# Reading a nanobody interface through its side chains

The target is a zinc finger DksA/TraR C4-type domain-containing protein from a Streptosporangiales bacterium, and the binder is a 125-residue nanobody.

Target sequence: MSTTQRPLPGTARSRAERLAALLPSLREQLEAQHAFRSEQLTKLDEERARLESAERQQVDAALADAARWALAEIDAALTRLTEGSYGTCDQCAGAIPLERLEVLPHTRYCPTCQQQQLLPET

Starting design: QVQLVESGGGSVQAGGSLRLSCAASGQIYGTDAVGWFRQAPGKEREGVAALSIYTGRTYYADSVKGRFTVSLDNAKNTVYLQMNSLKPEDTALYYCAAVELGFYYGGGIRLILYWGQGTQVTVSA

Folding the sequences together gives this model.
């Protein structure tokens, strides 16, 4: 005994609905990136304590600074997820494209506003 | 991959100034830092200065602090090293490098550096 139904035409989800469907995976990505950057920083600090190479002193400091910056941005993004403000550009208040969030879940800016920052991603 | 070309080296008398350029032909995203290094004849290569890509924070060897300044021009994909109050001991082959953290097989950590070819700086007394 089987019943066949024709599928209804698809319904478009709003951006808000599509973002909400992505949030669990975006949170998981942010948590994974946090763990990854925390491990990088720990291992870098251990290597720096063990090595006394003049060759690497400045670049190692710059790398540690980059890792700490990334952790702060990931924490800020996780806070935005918790507070419900995730996905809005900090500069123009416009919607950040969902495909940008899927690649750069920590981003604060839409592509246009990102180009106006001191060290933009491109 | 990033390709780097240094320029701006030359000969100057002590007390003079030079500005080195390091032009990147690719995108520098994914790079965590950019650094300047130097190697004098018969000596090991040493770090001179570095810049954190994401914050713009800079780091210098004690021997050059206050005399050298590193900067980045994103629009031109170029890193600069401004060298003032040059001394004969600054004579060296200068390299720039794009730097990122990587992992050894098996989960260790290592620096990955993309080097330029170098530019000679000679400072006469």
């Amino acid at each position: 005994m089987s019943t066949t139904q024709r599928p209804l035409p698809g319904t478009a989800r709003s951006r808000a609905e599509r973002l909400a469907a992505l949030l669990p995976s975006l949170r998981e990505q942010l948590e994974a990136q946090h763990a990854f950057r925390s491990e990088q920083l720990t291992k870098l600090d251990e290597e720096r304590a063990r090595l006394e190479s003049a060759e690497r002193q400045q670049v190692d400091a710059a790398l540690a600074d980059a890792a700490r910056w990334a952790l702060a941005e990931i924490d800020a993004a996780l806070t935005r997820l918790t507070e419900g403000s995730y996905g809005t550009c900090d500069q123009c208040a416009g919607a950040i494209p969902l495909e940008r969030l899927e690649v750069l879940p920590h981003t604060r800016y839409c592509p246009t506003c990102q180009q106006q920052q001191l060290l933009p991603e491109t | 991959q990033v390709q780097l070309v240094e320029s701006g080296g030359g000969s100057v008398q002590a007390g003079g100034s030079l500005r080195l350029s390091c032009a990147a032909s690719g995108q520098i995203y994914g790079t965590d830092a950019v650094g300047w290094f130097r190697q004098a004849p018969g000596k090991e290569r040493e770090g001179v200065a570095a810049l954190s890509i994401y914050t713009g924070r800079t780091y210098y060897a004690d021997s050059v602090k206050g005399r050298f300044t590193v900067s980045l021009d994103n629009a031109k994909n170029t890193v600069y090293l401004q060298m003032n109050s040059l001394k004969p001991e600054d004579t060296a082959l200068y390299y720039c490098a794009a730097v990122e953290l990587g992992f050894y097989y098996g989960g260790g950590i290592r620096l990955i550096l993309y080097w330029g070819q170098g530019t000679q700086v000679t400072v006469s007394a």

Residues are numbered sequentially along each chain, without an antibody numbering scheme. Every structure and binding outcome here is computed; nothing has been measured.

The starting design sits against two helical stretches of the target. Its CDR2 loop covers the stretch from Q58 to W69, where binder S52, T55 and R57 all make polar contacts with target D65. CDR3 reaches target F36, Q40 and K43 on the other stretch, and joins CDR1 around target L63. Salt bridges also link binder D32 to target R37 and the binder's framework R45 to target E55.

Each design is made from, and compared with, the best one so far, called the parent sequence.

## 1. Y59->V

Binder Y59, in CDR2, rests against target Q58, A61 and A62. What does Y59->V mean for binding?

Prediction: Greatly reduced binding.

No reliable pose emerges. Valine is probably too short to cover the helix surface that the tyrosine ring spans.

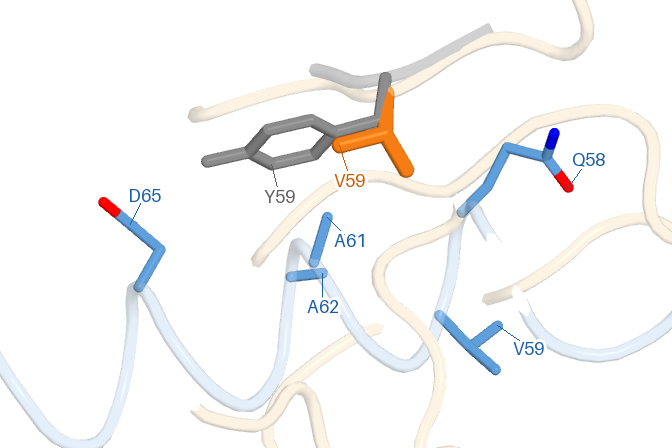
Y59->V laid onto the parent's pose, with the old side chain gray, the new one orange, and target residues including Q58, A61 and A62 blue. Only one of the repeated predictions is pictured each time, with dashes for its possible hydrogen bonds; the description keeps to bonds found in a majority of the models.

## 2. A33->F

Binder A33, in CDR1, touches target A62 and L63. If A33->F is the only difference from the parent sequence, does binding stay the same?

Prediction: No, it is expected to fall sharply.

The binder cannot be placed with confidence. A phenyl ring likely overfills a space suited to alanine's methyl group.

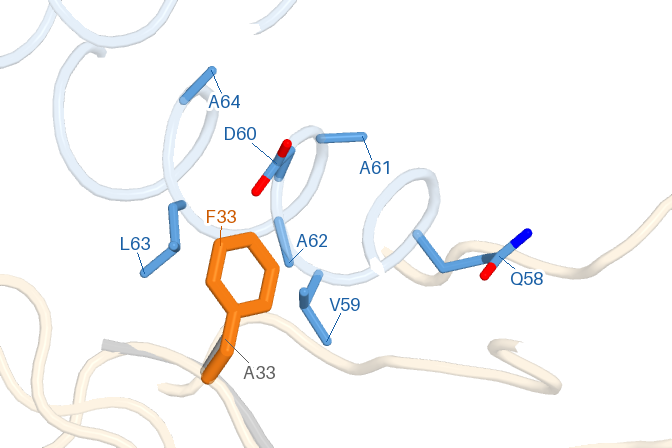
A33->F laid onto the parent's pose, near target V59, A62 and L63.

## 3. R57->N/Y59->L

In CDR2, binder R57 forms a salt bridge with target D65, while Y59 covers target Q58, A61 and A62. Would you expect R57->N/Y59->L to help the binder engage?

Prediction: No, it should hinder engagement severely.

There is no dependable pose to inspect. Losing either the positive charge or the aromatic ring could be responsible.

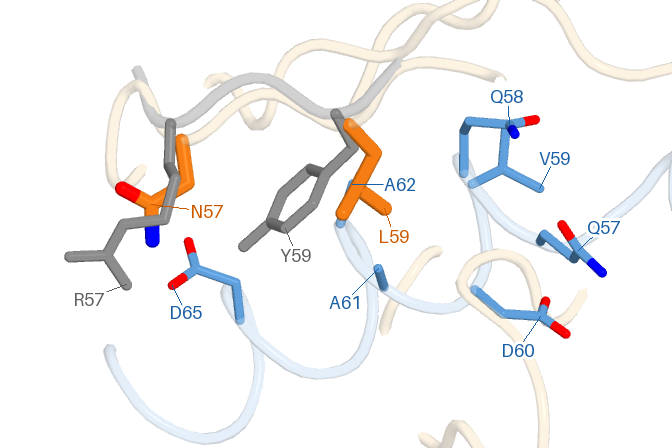
R57->N/Y59->L laid onto the parent's pose, near target Q58, A61, A62 and D65.

## 4. F103->Y

Binder F103, in CDR3, lies against target F36. Would you expect F103->Y to destabilise the complex?

Prediction: No, the complex is likely stabilised, and this design becomes the parent sequence.

Tyrosine keeps the contact with target F36, and binder D32 now touches target A66. The added hydroxyl may suit a partly exposed position, but it shows no new hydrogen bond, so the contacts do not fully explain the gain.

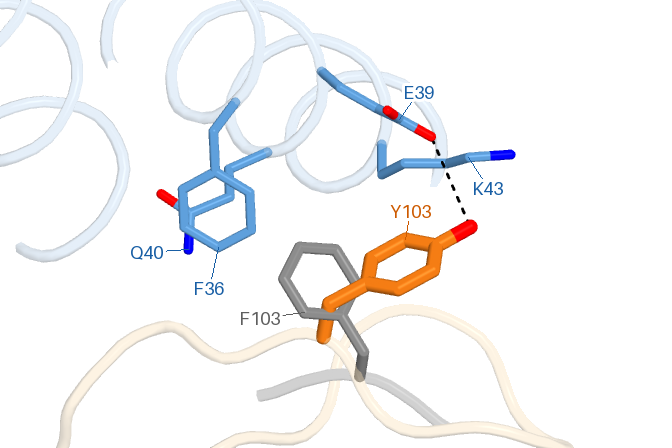
F103->Y beside target F36, E39, Q40 and K43.

## 5. L51->F/L101->I

Binder L51, in CDR2, only grazes target A62. L101, in CDR3, touches target Q40, L44 and L63 and makes a backbone hydrogen bond to Q40. With L51->F/L101->I, does the binder become less sticky?

Prediction: Yes, it is modelled as less sticky.

F51 remains on the fringe, while I101 keeps target Q40 and L63 but loses L44 and the hydrogen bond. Binder D32, A33 and S52 also lose some packing. Isoleucine branches closer to the backbone and may fit less well, although neither replacement is tested alone.

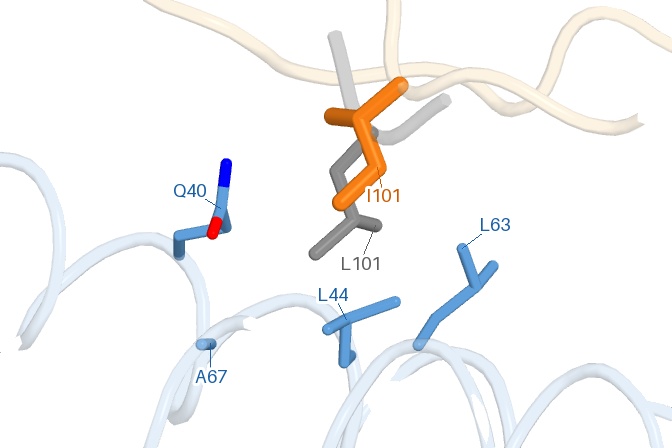
L101->I beside target Q40, L44, L63 and A67.

## 6. Y59->W

Binder Y59 still lies across target Q58, A61 and A62. What is the binding consequence of Y59->W?

Prediction: Much weaker binding.

No convincing pose is found. With valine and tryptophan both faring badly, this site appears to favor tyrosine's particular size and shape.

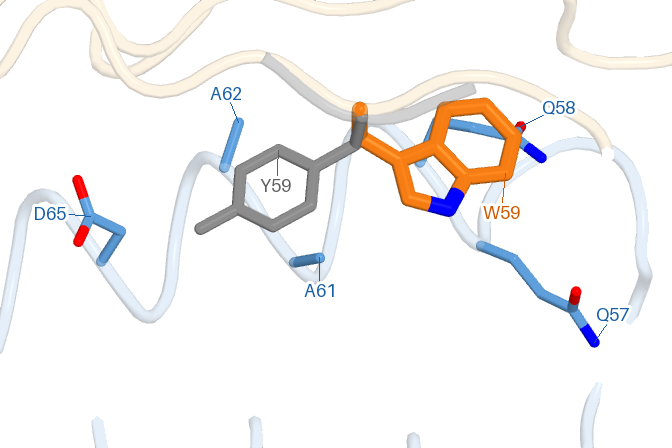
Y59->W laid onto the parent's pose, near target Q58, A61, A62 and D65.

## 7. L101->F

Binder L101 sits among target Q40, L44 and L63, with a backbone hydrogen bond to Q40. If L101->F is the only change, does binding remain the same?

Prediction: No, it should increase, and F101 joins Y103 in the parent sequence.

The hydrogen bond goes, but the ring keeps those neighbors and adds target K43. Binder I109 gains target F36 and E39, and binder F37 gains target R56. A broader hydrophobic side chain plausibly fills the space between the helices better.

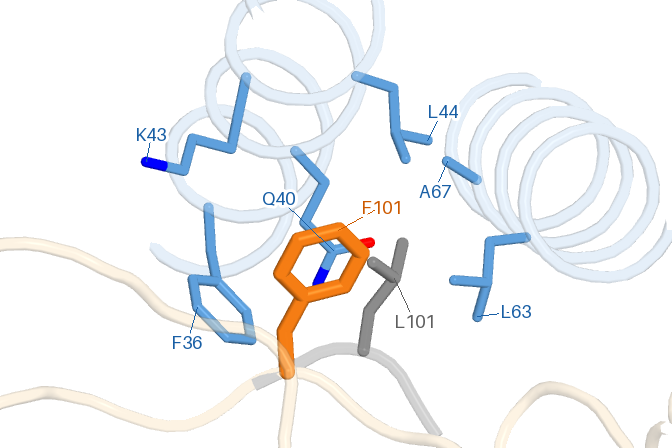
L101->F among target F36, Q40, K43, L44 and L63.

## 8. Y29->F/D32->E

In CDR1, binder Y29 has no consistent contact with the target, while D32 pairs with target R37 and touches A66. Should Y29->F/D32->E help engagement?

Prediction: No, it should be a major hindrance.

E32 keeps the salt bridge and touches target L63 in place of A66. In CDR2, S52 loses its hydrogen bond to target D65, and R57 its packing there. The longer acid might nudge the binder, or the tyrosine hydroxyl might support the loop; this pair cannot tell us which.

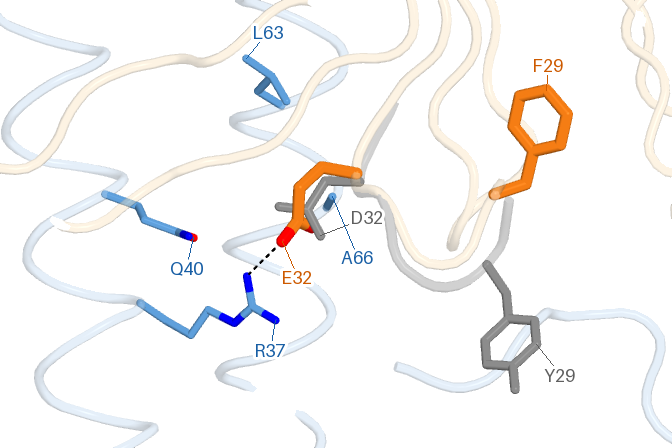
Y29->F/D32->E with target R37, Q40, L63 and A66.

## 9. V99->W

Binder V99, in CDR3, nestles against target V59 and L63. Would V99->W destabilise the complex?

Prediction: Yes, it is likely to be strongly destabilised.

The design yields no trustworthy pose. Tryptophan is probably too bulky for this snug hydrophobic contact.

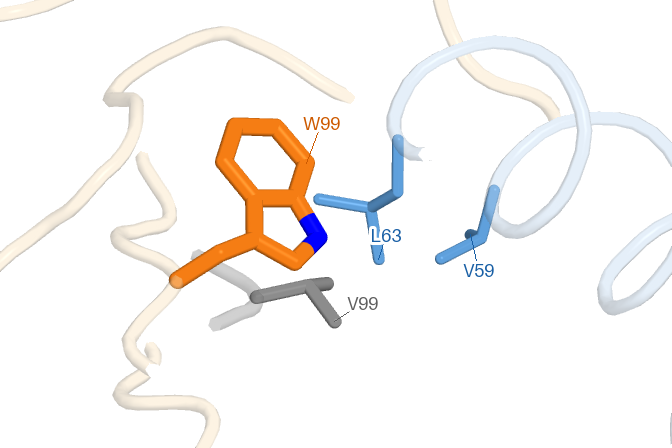
V99->W beside target V59 and L63.

## 10. Y29->F/R110->Y

Neither binder Y29 in CDR1 nor R110 in CDR3 keeps a lasting contact with the target. Does Y29->F/R110->Y make the binder less sticky?

Prediction: Yes, it is expected to be far less sticky.

The pose becomes uncertain, and direct contacts offer no explanation. One or both residues may help hold the loops in shape.

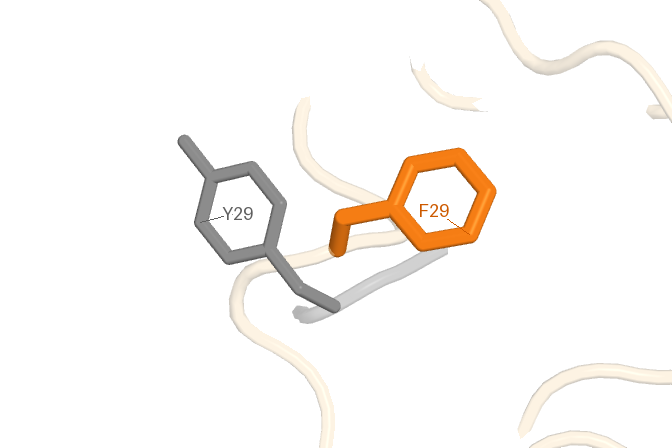
Y29->F, with no target residue close enough to be drawn.

## 11. D32->E/I109->P

Binder D32 pairs with target R37 and touches A66, while I109, in CDR3, meets target F36, E39, Q40 and K43. How does D32->E/I109->P affect binding?

Prediction: Enhanced binding, and both replacements enter the parent sequence.

E32 retains its partners and adds target L63. P109 lies further along the helix, on target A32, Q33 and F36. Binder F101 trades target Q40 for Q33 and R37, and Y103 reaches target Q29. Meanwhile, binder A33 lets go of target A62, and binder V99 of target V59.

Proline may stiffen CDR3 in a shape that suits this new placement. Neither replacement can take sole credit, however, and D32->E is also part of the large predicted loss in design 8.

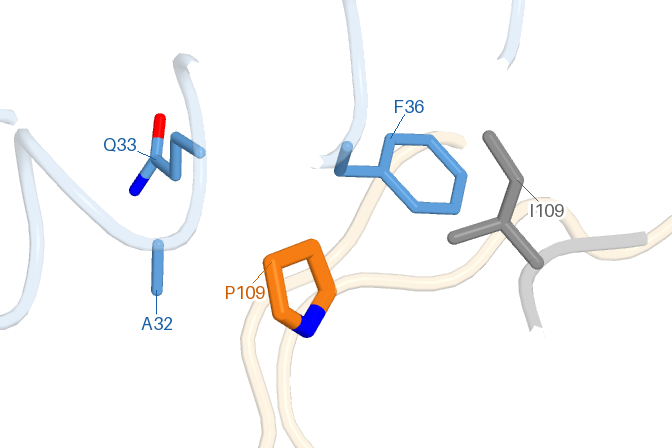
I109->P, with the old binder laid onto the new pose, beside target A32, Q33 and F36.

## 12. S52->P

Binder S52, in CDR2, touches target A62 and D65 and hydrogen-bonds to the latter. With S52->P as the only difference, is binding unchanged?

Prediction: No, it should drop steeply.

Proline keeps the packing but has no hydroxyl for the hydrogen bond. New contacts appear, including a hydrogen bond from binder Y59 to target D65, yet binder E32 and A33 lose target L63, and binder F37 loses target R56. The missing hydroxyl and a constrained backbone may both contribute.

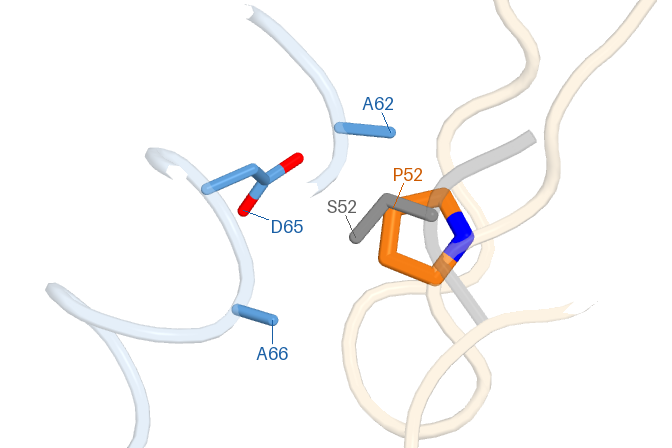
S52->P beside target A62, D65 and A66.

## 13. Y29->F/S52->P

Binder Y29 has no regular partner on the target, whereas S52 touches target A62 and hydrogen-bonds to D65. Would you expect Y29->F/S52->P to help the binder engage?

Prediction: No, it should hinder engagement greatly.

F29 still makes no persistent contact. As in design 12, the serine's hydrogen bond and some packing against target L63 and R56 disappear, while binder Y59 picks up target D65. Proline alone is probably enough to explain the loss.

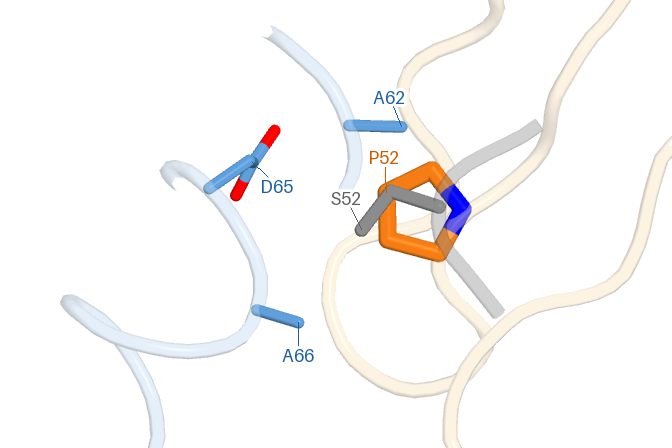
S52->P in the paired design, beside target A62, D65 and A66.

## 14. V99->F

In the current parent sequence, binder V99 touches target L63. Would you expect V99->F to destabilise the complex?

Prediction: Yes, the complex is likely much less stable.

The ring reaches target V59 as well as L63, but the pose shifts. Binder E32 loses target L63 and A66, and binder F37 loses target R56. Together with design 9, this suggests that a large ring here pushes the binder out of place.

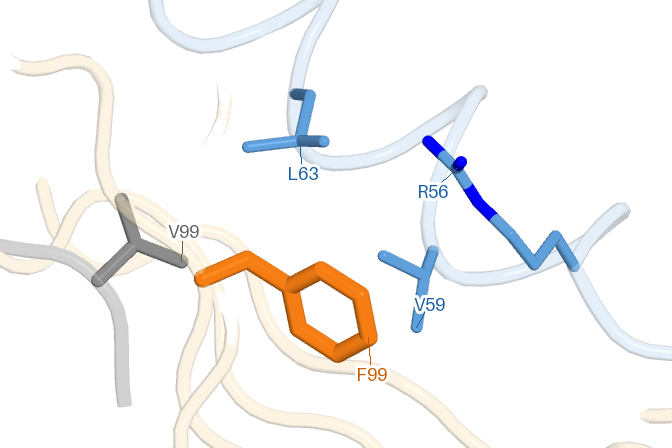
V99->F beside target R56, V59 and L63.

## 15. E32->W

Binder E32 forms a salt bridge with target R37 and leans on L63 and A66. With E32->W, does the binder become less sticky?

Prediction: Yes, it is computed to be much less sticky.

No pose can be assigned reliably. Tryptophan removes the charge that complements target R37 and adds considerable bulk, either of which could be costly.

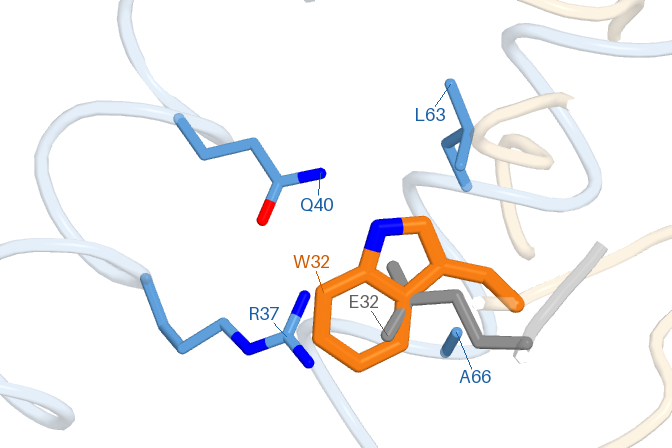
E32->W laid onto the parent's pose, near target R37, Q40, L63 and A66.

## What this target wants from a binder

The best design overall is design 11, which carries D32->E/L101->F/F103->Y/I109->P. It is predicted to bind far better than the starting design, and its interface is modelled with confidence.

Final design: QVQLVESGGGSVQAGGSLRLSCAASGQIYGTEAVGWFRQAPGKEREGVAALSIYTGRTYYADSVKGRFTVSLDNAKNTVYLQMNSLKPEDTALYYCAAVEFGYYYGGGPRLILYWGQGTQVTVSA

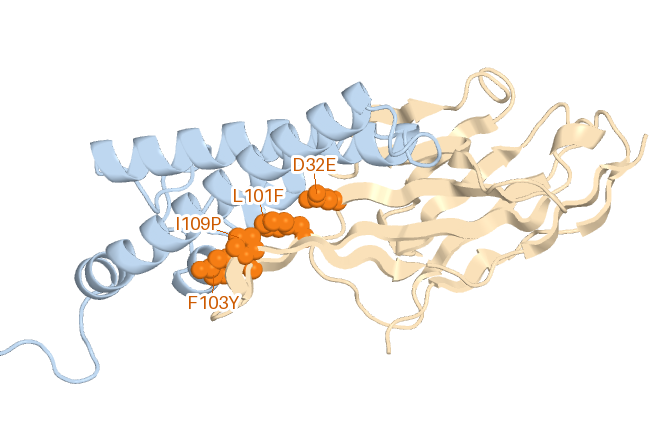
The whole final complex, with the target pale blue, the binder pale orange, and the side chains that differ from the start as orange spheres.

The predictions favor polar partners for the target's charged residues. That means an acid at binder position 32 facing target R37, binder R45 facing target E55, and the hydroxyls of S52 and T55 plus the charge of R57 around target D65.

For packing, they favor matching size to space: small A33 and compact V99 against target L63, Y59 across target Q58, A61 and A62, and the unchanged Y54 against target A66 and W69. In CDR3, phenylalanine at 101 and tyrosine at 103 each improve predicted binding. With P109 and E32 added together, that loop covers the target helix from Q29 to R37.

The predictions disfavor large aromatics at binder positions 32, 33 and 99, proline at 52, and valine or tryptophan at 59. Every design containing Y29->F also fares poorly, though it is never tested alone, so even residues away from the interface deserve care.